Target, a protein-tyrosine phosphatase from Acetitomaculum ruminis: MKTYGTLSQNTLKNKKSMGKIEILAMEKEEKMMDEIKNIIFVCNNGNCRSQIAAGIFNKKAAQMNLDIRALSRGIVVLFEEPLNQKAEAVMLANGIDTSGLKSQQLKNEEFSKDVLVLVMERKQKEVILSDYDNAQNVFVFSEYNGKSGDIVQPYGKTLTVYDNCYKMIQEQIDCLLEKWRTDNARN

Starting design, a 63-residue minibinder: EDLTKMTKEELRIKLFGLQKDLIEVKKEVAKWRPYGGKIYREKIQELPETFLQIDAAEEELAK

In silico complex, binder last:
Amino acid sequence: MKTYGTLSQNTLKNKKSMGKIEILAMEKEEKMMDEIKNIIFVCNNGNCRSQIAAGIFNKKAAQMNLDIRALSRGIVVLFEEPLNQKAEAVMLANGIDTSGLKSQQLKNEEFSKDVLVLVMERKQKEVILSDYDNAQNVFVFSEYNGKSGDIVQPYGKTLTVYDNCYKMIQEQIDCLLEKWRTDNARN
Amino acid sequence: EDLTKMTKEELRIKLFGLQKDLIEVKKEVAKWRPYGGKIYREKIQELPETFLQIDAAEEELAK
């Protein structure tokens, strides 16, 4: 079945009932969702926020039988590091397996049309677009979900701040999955 | 226990004990991880509980 991405952008009955910007946004999202096989979550160091996001996504995707894998990467990773201790504590307490998780540097070769890259902060998107020749499909996580704002780094703060960060990321993951569930129901 | 009524020395002693508790909880989590189950789930819940106590003691000591 063809997606909205194969439809002409001109003069369809659906365009008369919706604004041009809304129709174009729907066509763009449907096209990317049909082709996405991997998600790369990116934060600065790759040992907290992006690991939380990948962990939550992979757990929920497995429960939904989605054939999409999430990976975690950092923009500034000089060497592989284990998870932040408080991030790991919150992940374990929420039933996310943390075995073998280590920070990894985002590589230029990992960008492709079937990879969606979701960053925690707008500045990270700016750095990626500036420093990675192959950058494509890069979005601020909240903005991809139709929201705004950065998912702020909890480093150096209390466990409660890490727990709140976990909950914020979980909310964004739930928004993402609901969009995809809605699109699948159309098929 | 009311941390606001402790001296800085009492807080340092408490924090030292809590750091030792954290080490032991991490050991227990590692020990029970291959087995899973109820004991493992109980041990992993002790991690955030221990961090919360450490956070409280550190915040009070920093005043």

The site on the target combines helical residues (Gln85, Lys86, Ala89, Leu92, Ala93, Leu159 and Thr160) with loop residues (Asp97, Thr98, Ser99 and Thr158). The binder's second helix supplies most of the starting contacts. Its Ile44 rests on the target's Leu92, Gln45 on Ala93, Leu47 on Ala89 and Leu52 on Leu159, while its Phe51 lies against Gln85, Lys86, Ala89 and Leu159. The binder's Asp55 forms a salt bridge with Lys86, touches Thr158 and hydrogen-bonds to the backbone of Leu159. From the binder's first helix, Lys26 and Arg33 hydrogen-bond to the target's Gln85 and Ser99, respectively.

None of these binders has been made or assayed, so every structure and every effect on binding is a prediction.

## Round 1: positions 44 and 57

I44V/A57V ranks higher than the starting design. On the binder's second helix, Val44 keeps the contact that isoleucine made with the target's Leu92, and the binder's Pro48 now settles against Ala93 and Leu159. Position 57 has no lasting contact with the target as either alanine or valine. The shorter side chain at 44 may let the helix sit closer, although the two swaps are not tested separately. Both are carried forward.

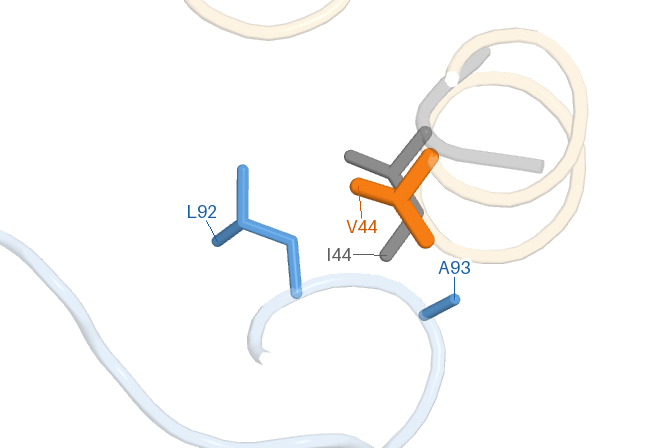
I44V beside the target's Leu92 and Ala93, with the old side chain in gray, the new one in orange and target residues in blue. Dashes in these pictures mark polar contacts in a single prediction; the text follows the consensus of the predictions, so the two can differ.

## Round 2: positions 33 and 55

R33V/D55E scores far below the best design so far. The binder's Arg33, by now only grazing the target's Leu92, Thr98 and Ser99, becomes a valine that rests on Gly95. Glu55 preserves the aspartate's contacts with Lys86, Thr158 and Leu159. Elsewhere, the binder's Lys26 leaves Gln85 for a salt bridge with Glu88, and Val44 loses Leu92, which Lys26 and Val29 now touch. Either a valine that cannot hydrogen-bond to the loop or a longer acid at 55 could cause this rearrangement. Neither swap is kept.

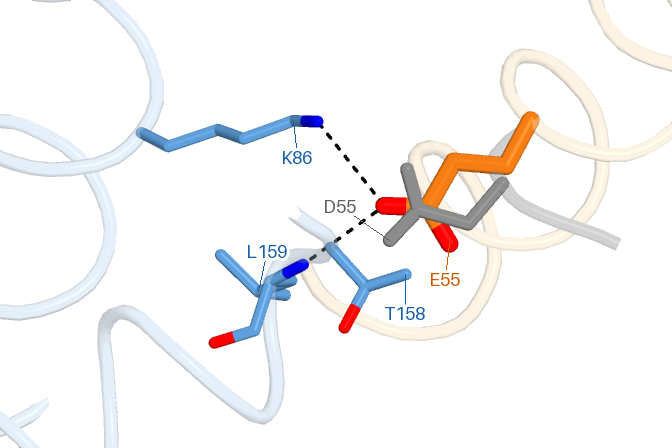
D55E with the target's Lys86, Thr158 and Leu159.

## Round 3: position 26

K26Q is predicted to destabilize the complex. The new glutamine on the binder's first helix still hydrogen-bonds to the target's Gln85 and also lies against it, but the binder shifts. Its Arg33 and Tyr40 find polar partners in the target's Glu88, while Gln45 comes off Ala93 and Leu47 comes off Ala89. Those losses along the second helix probably outweigh the new polar contacts. Lys26 stays for now.

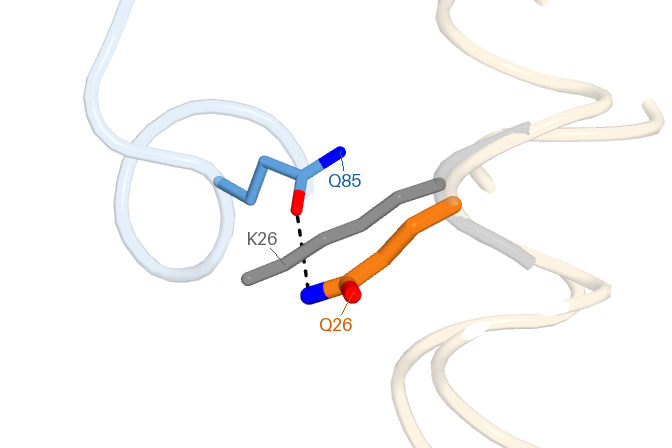
K26Q near the target's Gln85, with the old binder laid onto the new pose.

## Round 4: positions 26, 33 and 48

The calculation favors K26Q/R33Q/P48V over the best design so far. The binder's Gln33 hydrogen-bonds to the target's Ser99, which the arginine only brushed. Val48 keeps the proline's contact with Leu159, and Val44 picks up Ala93 as Gln45 and position 48 let go of it. Gln26 makes only faint contact with Gln85.

Since K26Q alone ranks lower, the gain probably comes from the other swaps or from the combination. A neutral amide suits a loop rich in hydrogen-bonding groups, and valine restores the backbone NH that proline denies a helix. All three swaps are carried forward.

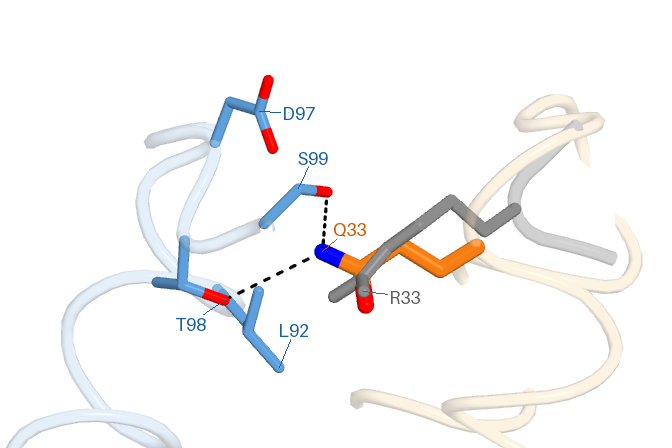
R33Q with the target's Leu92, Asp97, Thr98 and Ser99.

## Round 5: position 40

Y40F is predicted to be beneficial. Both rings, on the binder's second helix, only skim the target's Leu92, so direct contact does not explain the gain. The visible change is at the binder's Gln33, which adds a hydrogen bond to Asp97 and now engages the loop from Asp97 through Ser99. Removing the hydroxyl may help that neighborhood settle. This single swap joins the best design so far.

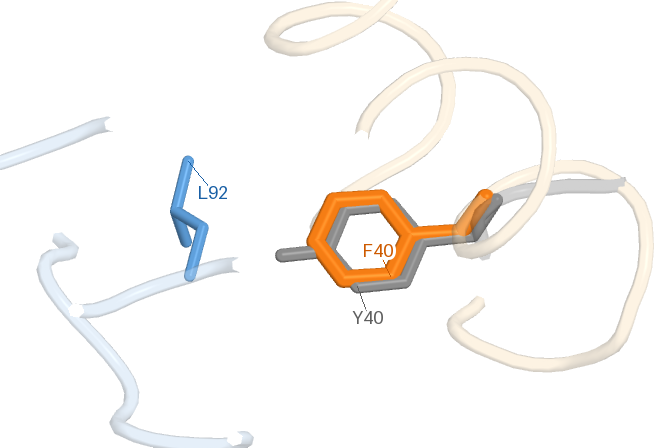
Y40F next to the target's Leu92.

## Round 6: positions 33, 40 and 51

Q33L/F40L/F51M ranks far lower than the best design so far. The binder's Leu33 lies against the target's Gly95 and Asp97 but cannot reproduce the glutamine's hydrogen bonds, and Leu40 makes no lasting contact. Met51 retains Ala89 and Leu159 and reaches Val90, while giving up the aromatic ring's contacts with Gln85 and Lys86.

The binder also moves, taking its Val44 off Leu92 and its Val48 and Leu52 off Leu159. Losing the loop bonds and the broad, rigid ring together plausibly loosens its placement, though no one swap can be blamed. All are dropped.

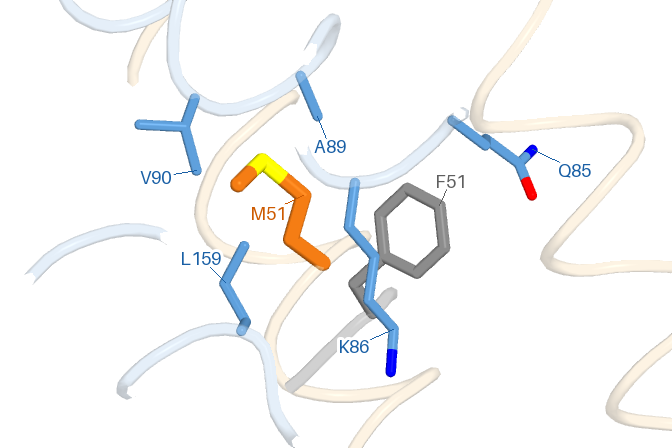
F51M among the target's Gln85, Lys86, Ala89, Val90 and Leu159.

## Round 7: positions 40, 44 and 52

F40Y/V44R/L52D is strongly disfavored by the calculation. In a shifted pose, the binder's Tyr40 hydrogen-bonds to the backbone of the target's Ala93, and Arg44 trades Leu92 for a salt bridge with Asp163. Asp52 loses the leucine's contact with Leu159, Val48 leaves that residue too, and Gln33 parts from Asp97 and Thr98.

The likely problem is that charges now stand where nonpolar side chains covered the target's leucines, and a new salt bridge does not compensate. The round also reverses the favorable Y40F. The best design so far is unchanged.

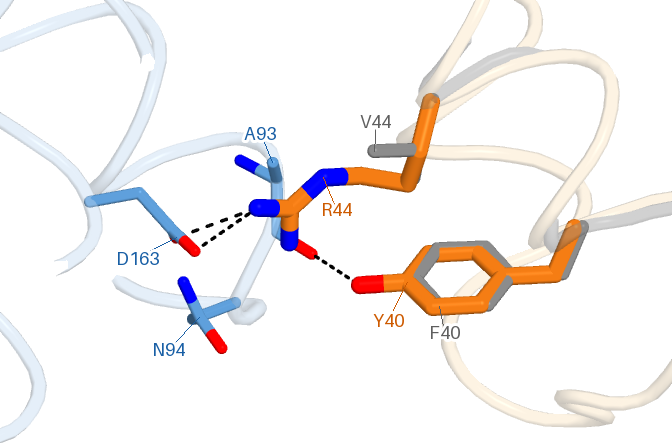
V44R and F40Y with the target's Ala93, Asn94 and Asp163, the old binder laid onto the new pose.

## Round 8: positions 52 and 59

L52M/E59L is predicted to be neutral. The binder's Met52 touches the target's Leu159 more lightly than leucine did, and Leu59 only grazes Thr158, against which the glutamate rested. Both contacts thin out with no clear cost, suggesting some latitude toward this end of the second helix, at least while position 52 stays nonpolar. The swaps are not adopted.

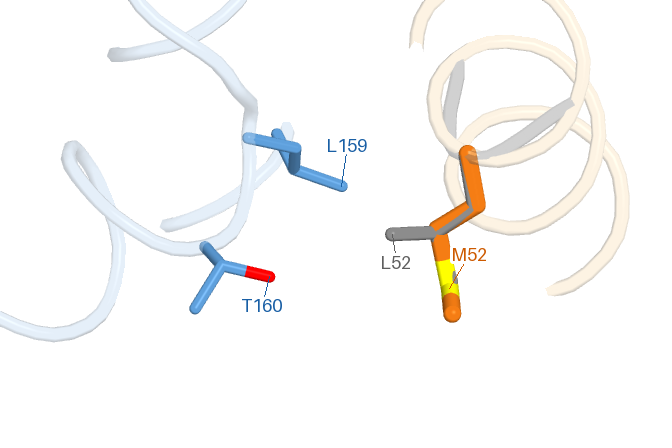
L52M beside the target's Leu159 and Thr160.

## Round 9: positions 9, 16 and 19

E9D/F16A/Q19N scores level with the best design so far. These residues lie on the binder's first helix, and none has a persistent target contact before or after. That probably explains why even removing a large aromatic ring goes unnoticed. The original residues remain.

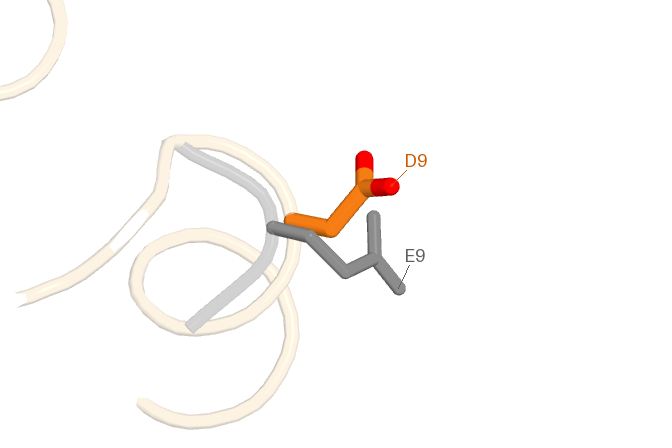
E9D, with no target residue close enough to be drawn.

## Round 10: positions 33 and 47

Q33L/L47V is predicted to destabilize the complex substantially. The binder's Leu33 merely brushes the target's Leu92 and Ser99, and the hydrogen bonds to Asp97, Thr98 and Ser99 disappear. Val47 scarcely reaches Ala89, which the longer leucine covered. Leucine at 33 has now appeared in two heavily penalized designs, consistent with the loop preferring a polar partner, but the shortening at 47 may matter as well. Both swaps are discarded.

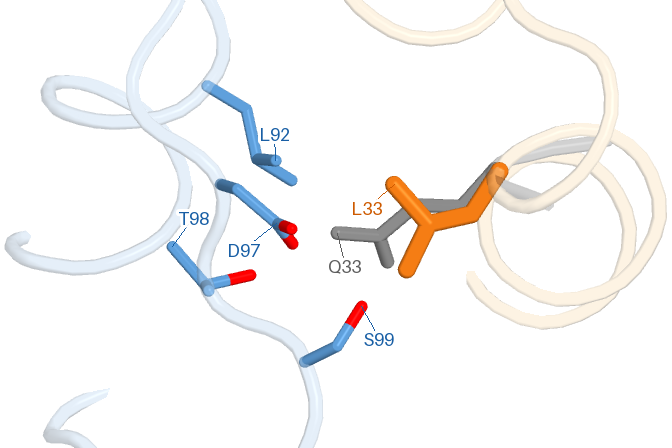
Q33L with the target's Leu92, Asp97, Thr98 and Ser99.

## Round 11: positions 52 and 55

With L52S/D55T, the design scores far below the best design so far. The binder's Ser52 no longer reaches the target's Leu159. Thr55 only skims Leu159 and Thr160, losing the salt bridge to Lys86, the contact with Thr158 and the backbone hydrogen bond. As the binder shifts, its Val48 moves from Leu159 to Ala93, and its Phe51 leaves Gln85 and meets Asp163.

The aspartate's carboxylate can both pair with a lysine and accept a backbone hydrogen bond, so it probably helps fix the helix in place. Its loss cannot be separated from that of Leu52, and neither swap is kept.

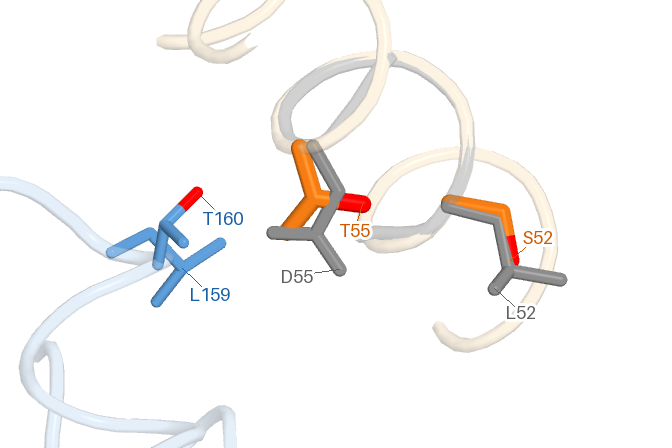
D55T and L52S near the target's Leu159 and Thr160, with the old binder laid onto the new pose.

## Round 12: position 9

E9D on its own leaves the ranking essentially unchanged. Shortening this acid on the binder's first helix preserves its charge, and neither form engages the target, in agreement with round 9. Glu9 is retained.

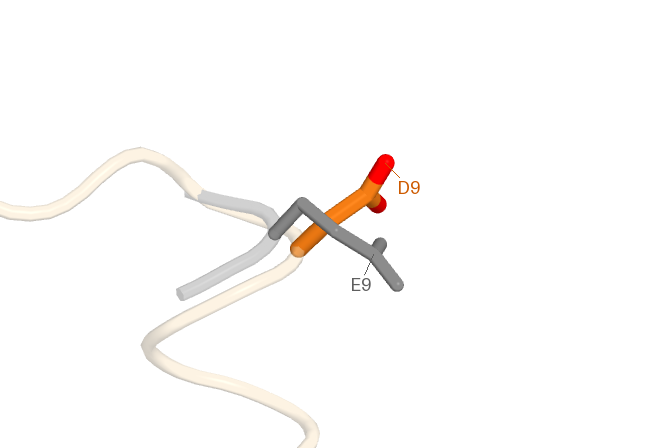
E9D, which has no target residue near enough to show.

## Round 13: position 59

The calculation neither favors nor disfavors E59V. The binder's Glu59 rests on the target's Thr158, whereas valine makes no lasting contact. Together with E59L in round 8, this suggests that the contact contributes little. Glu59 stays.

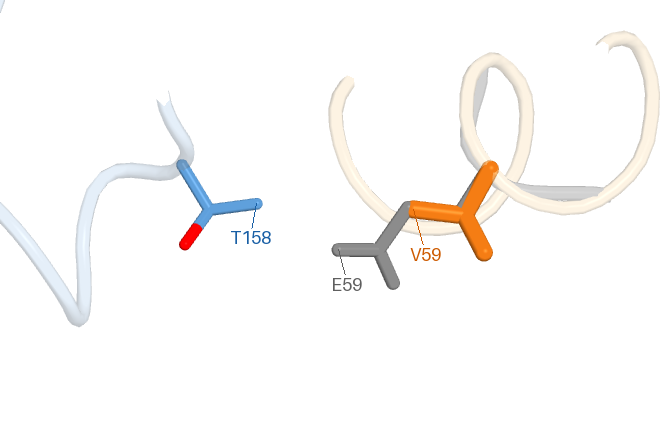
E59V near the target's Thr158.

## Round 14: position 26

Q26Y ranks about even with the best design so far. Where the binder's glutamine only grazed the target's Gln85, tyrosine lies against Gln85 and Glu88 and hydrogen-bonds to the latter. The added contacts bring no predicted gain, perhaps because these polar side chains are about as well served by water. The swap is not carried forward.

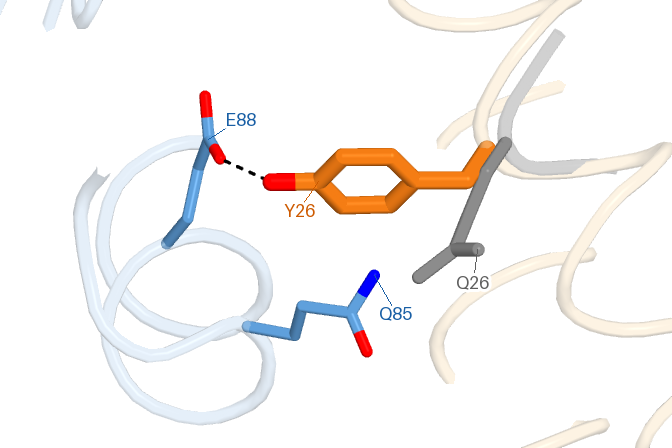
Q26Y with the target's Gln85 and Glu88.

## Round 15: positions 44, 47 and 48

V44A/L47A/V48F is predicted to be strongly deleterious. The binder's Ala44 still touches the target's Leu92 but loses Ala93, and Ala47 no longer reaches Ala89. Phe48 spreads across Val90, Ala93, Leu159 and Asp163, and the binder's Phe40 comes to rest on Leu92. One bulky ring apparently cannot replace the fit of several medium aliphatic side chains, though whether the ring itself does harm is unresolved. The swaps are set aside.

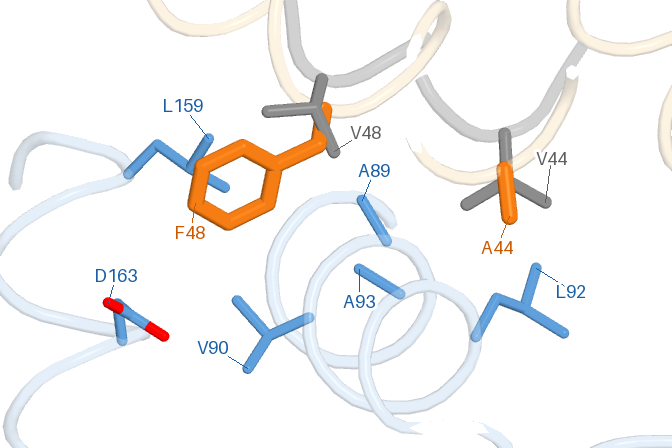
V48F and V44A with the target's Ala89, Val90, Leu92, Ala93, Leu159 and Asp163.

## Round 16: positions 33, 40 and 59

Q33H/F40V/E59L ranks lower than the best design so far. The binder's His33 just brushes the target's Leu92, Asp97 and Ser99, without the glutamine's hydrogen bonds. Val40 loses the light contact with Leu92, and Leu59 grazes Thr158. Because position 59 has tolerated change, the cost more likely arises at 33 or 40. Histidine is polar, but its rigid ring may not place donors and acceptors as the flexible amide does. None of the swaps is kept.

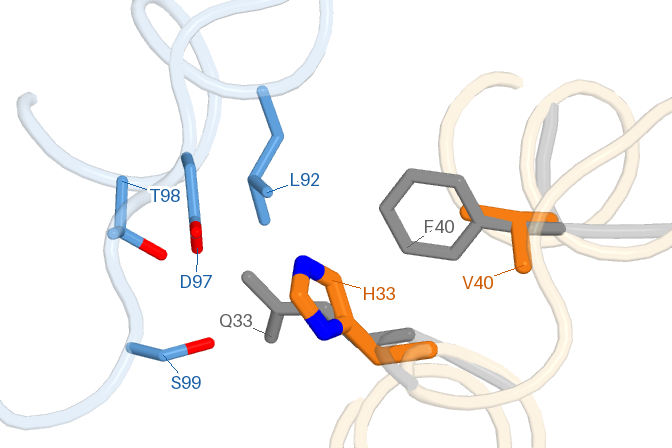
Q33H and F40V with the target's Leu92, Asp97, Thr98 and Ser99.

## What this target wants

The best design overall comes from round 5 and carries K26Q/R33Q/Y40F/I44V/P48V/A57V. It ranks far higher than the starting design, and its interface is predicted with confidence.

Final design: EDLTKMTKEELRIKLFGLQKDLIEVQKEVAKWQPYGGKIFREKVQELVETFLQIDAVEEELAK

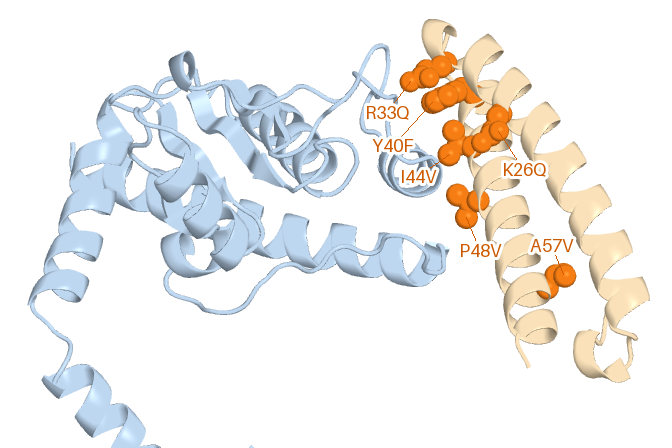
The whole final complex, with the target in pale blue, the binder in pale orange and the side chains that differ from the start as orange spheres.

The predictions favor a nonpolar face on the binder's second helix: Val44 on the target's Leu92 and Ala93, Leu47 on Ala89, Val48 and Leu52 on Leu159, and the ring of Phe51 spanning Gln85, Lys86, Ala89 and Leu159. Polar residues flank this face. The binder's Gln33 hydrogen-bonds to the target's Asp97, Thr98 and Ser99, and its Asp55 pairs with Lys86 and the backbone of Leu159. Phenylalanine is preferred to tyrosine at binder position 40, despite little direct contact.

Binder positions 9, 16, 19 and 59 appear permissive, and methionine at 52 seems tolerated. Position 26 takes glutamine or tyrosine about equally well in the final design, although K26Q alone is disfavored in an earlier one.

The calculation disfavors designs that replace Gln33 with leucine or histidine, remove the acid at 55 or the ring at 51, shorten Leu47, or put charged or small polar residues on the nonpolar face. These warnings come from combined swaps, so the individual costs are uncertain. New contacts elsewhere do not rescue the ranking when the loop hydrogen bonds or the nonpolar fit are lost.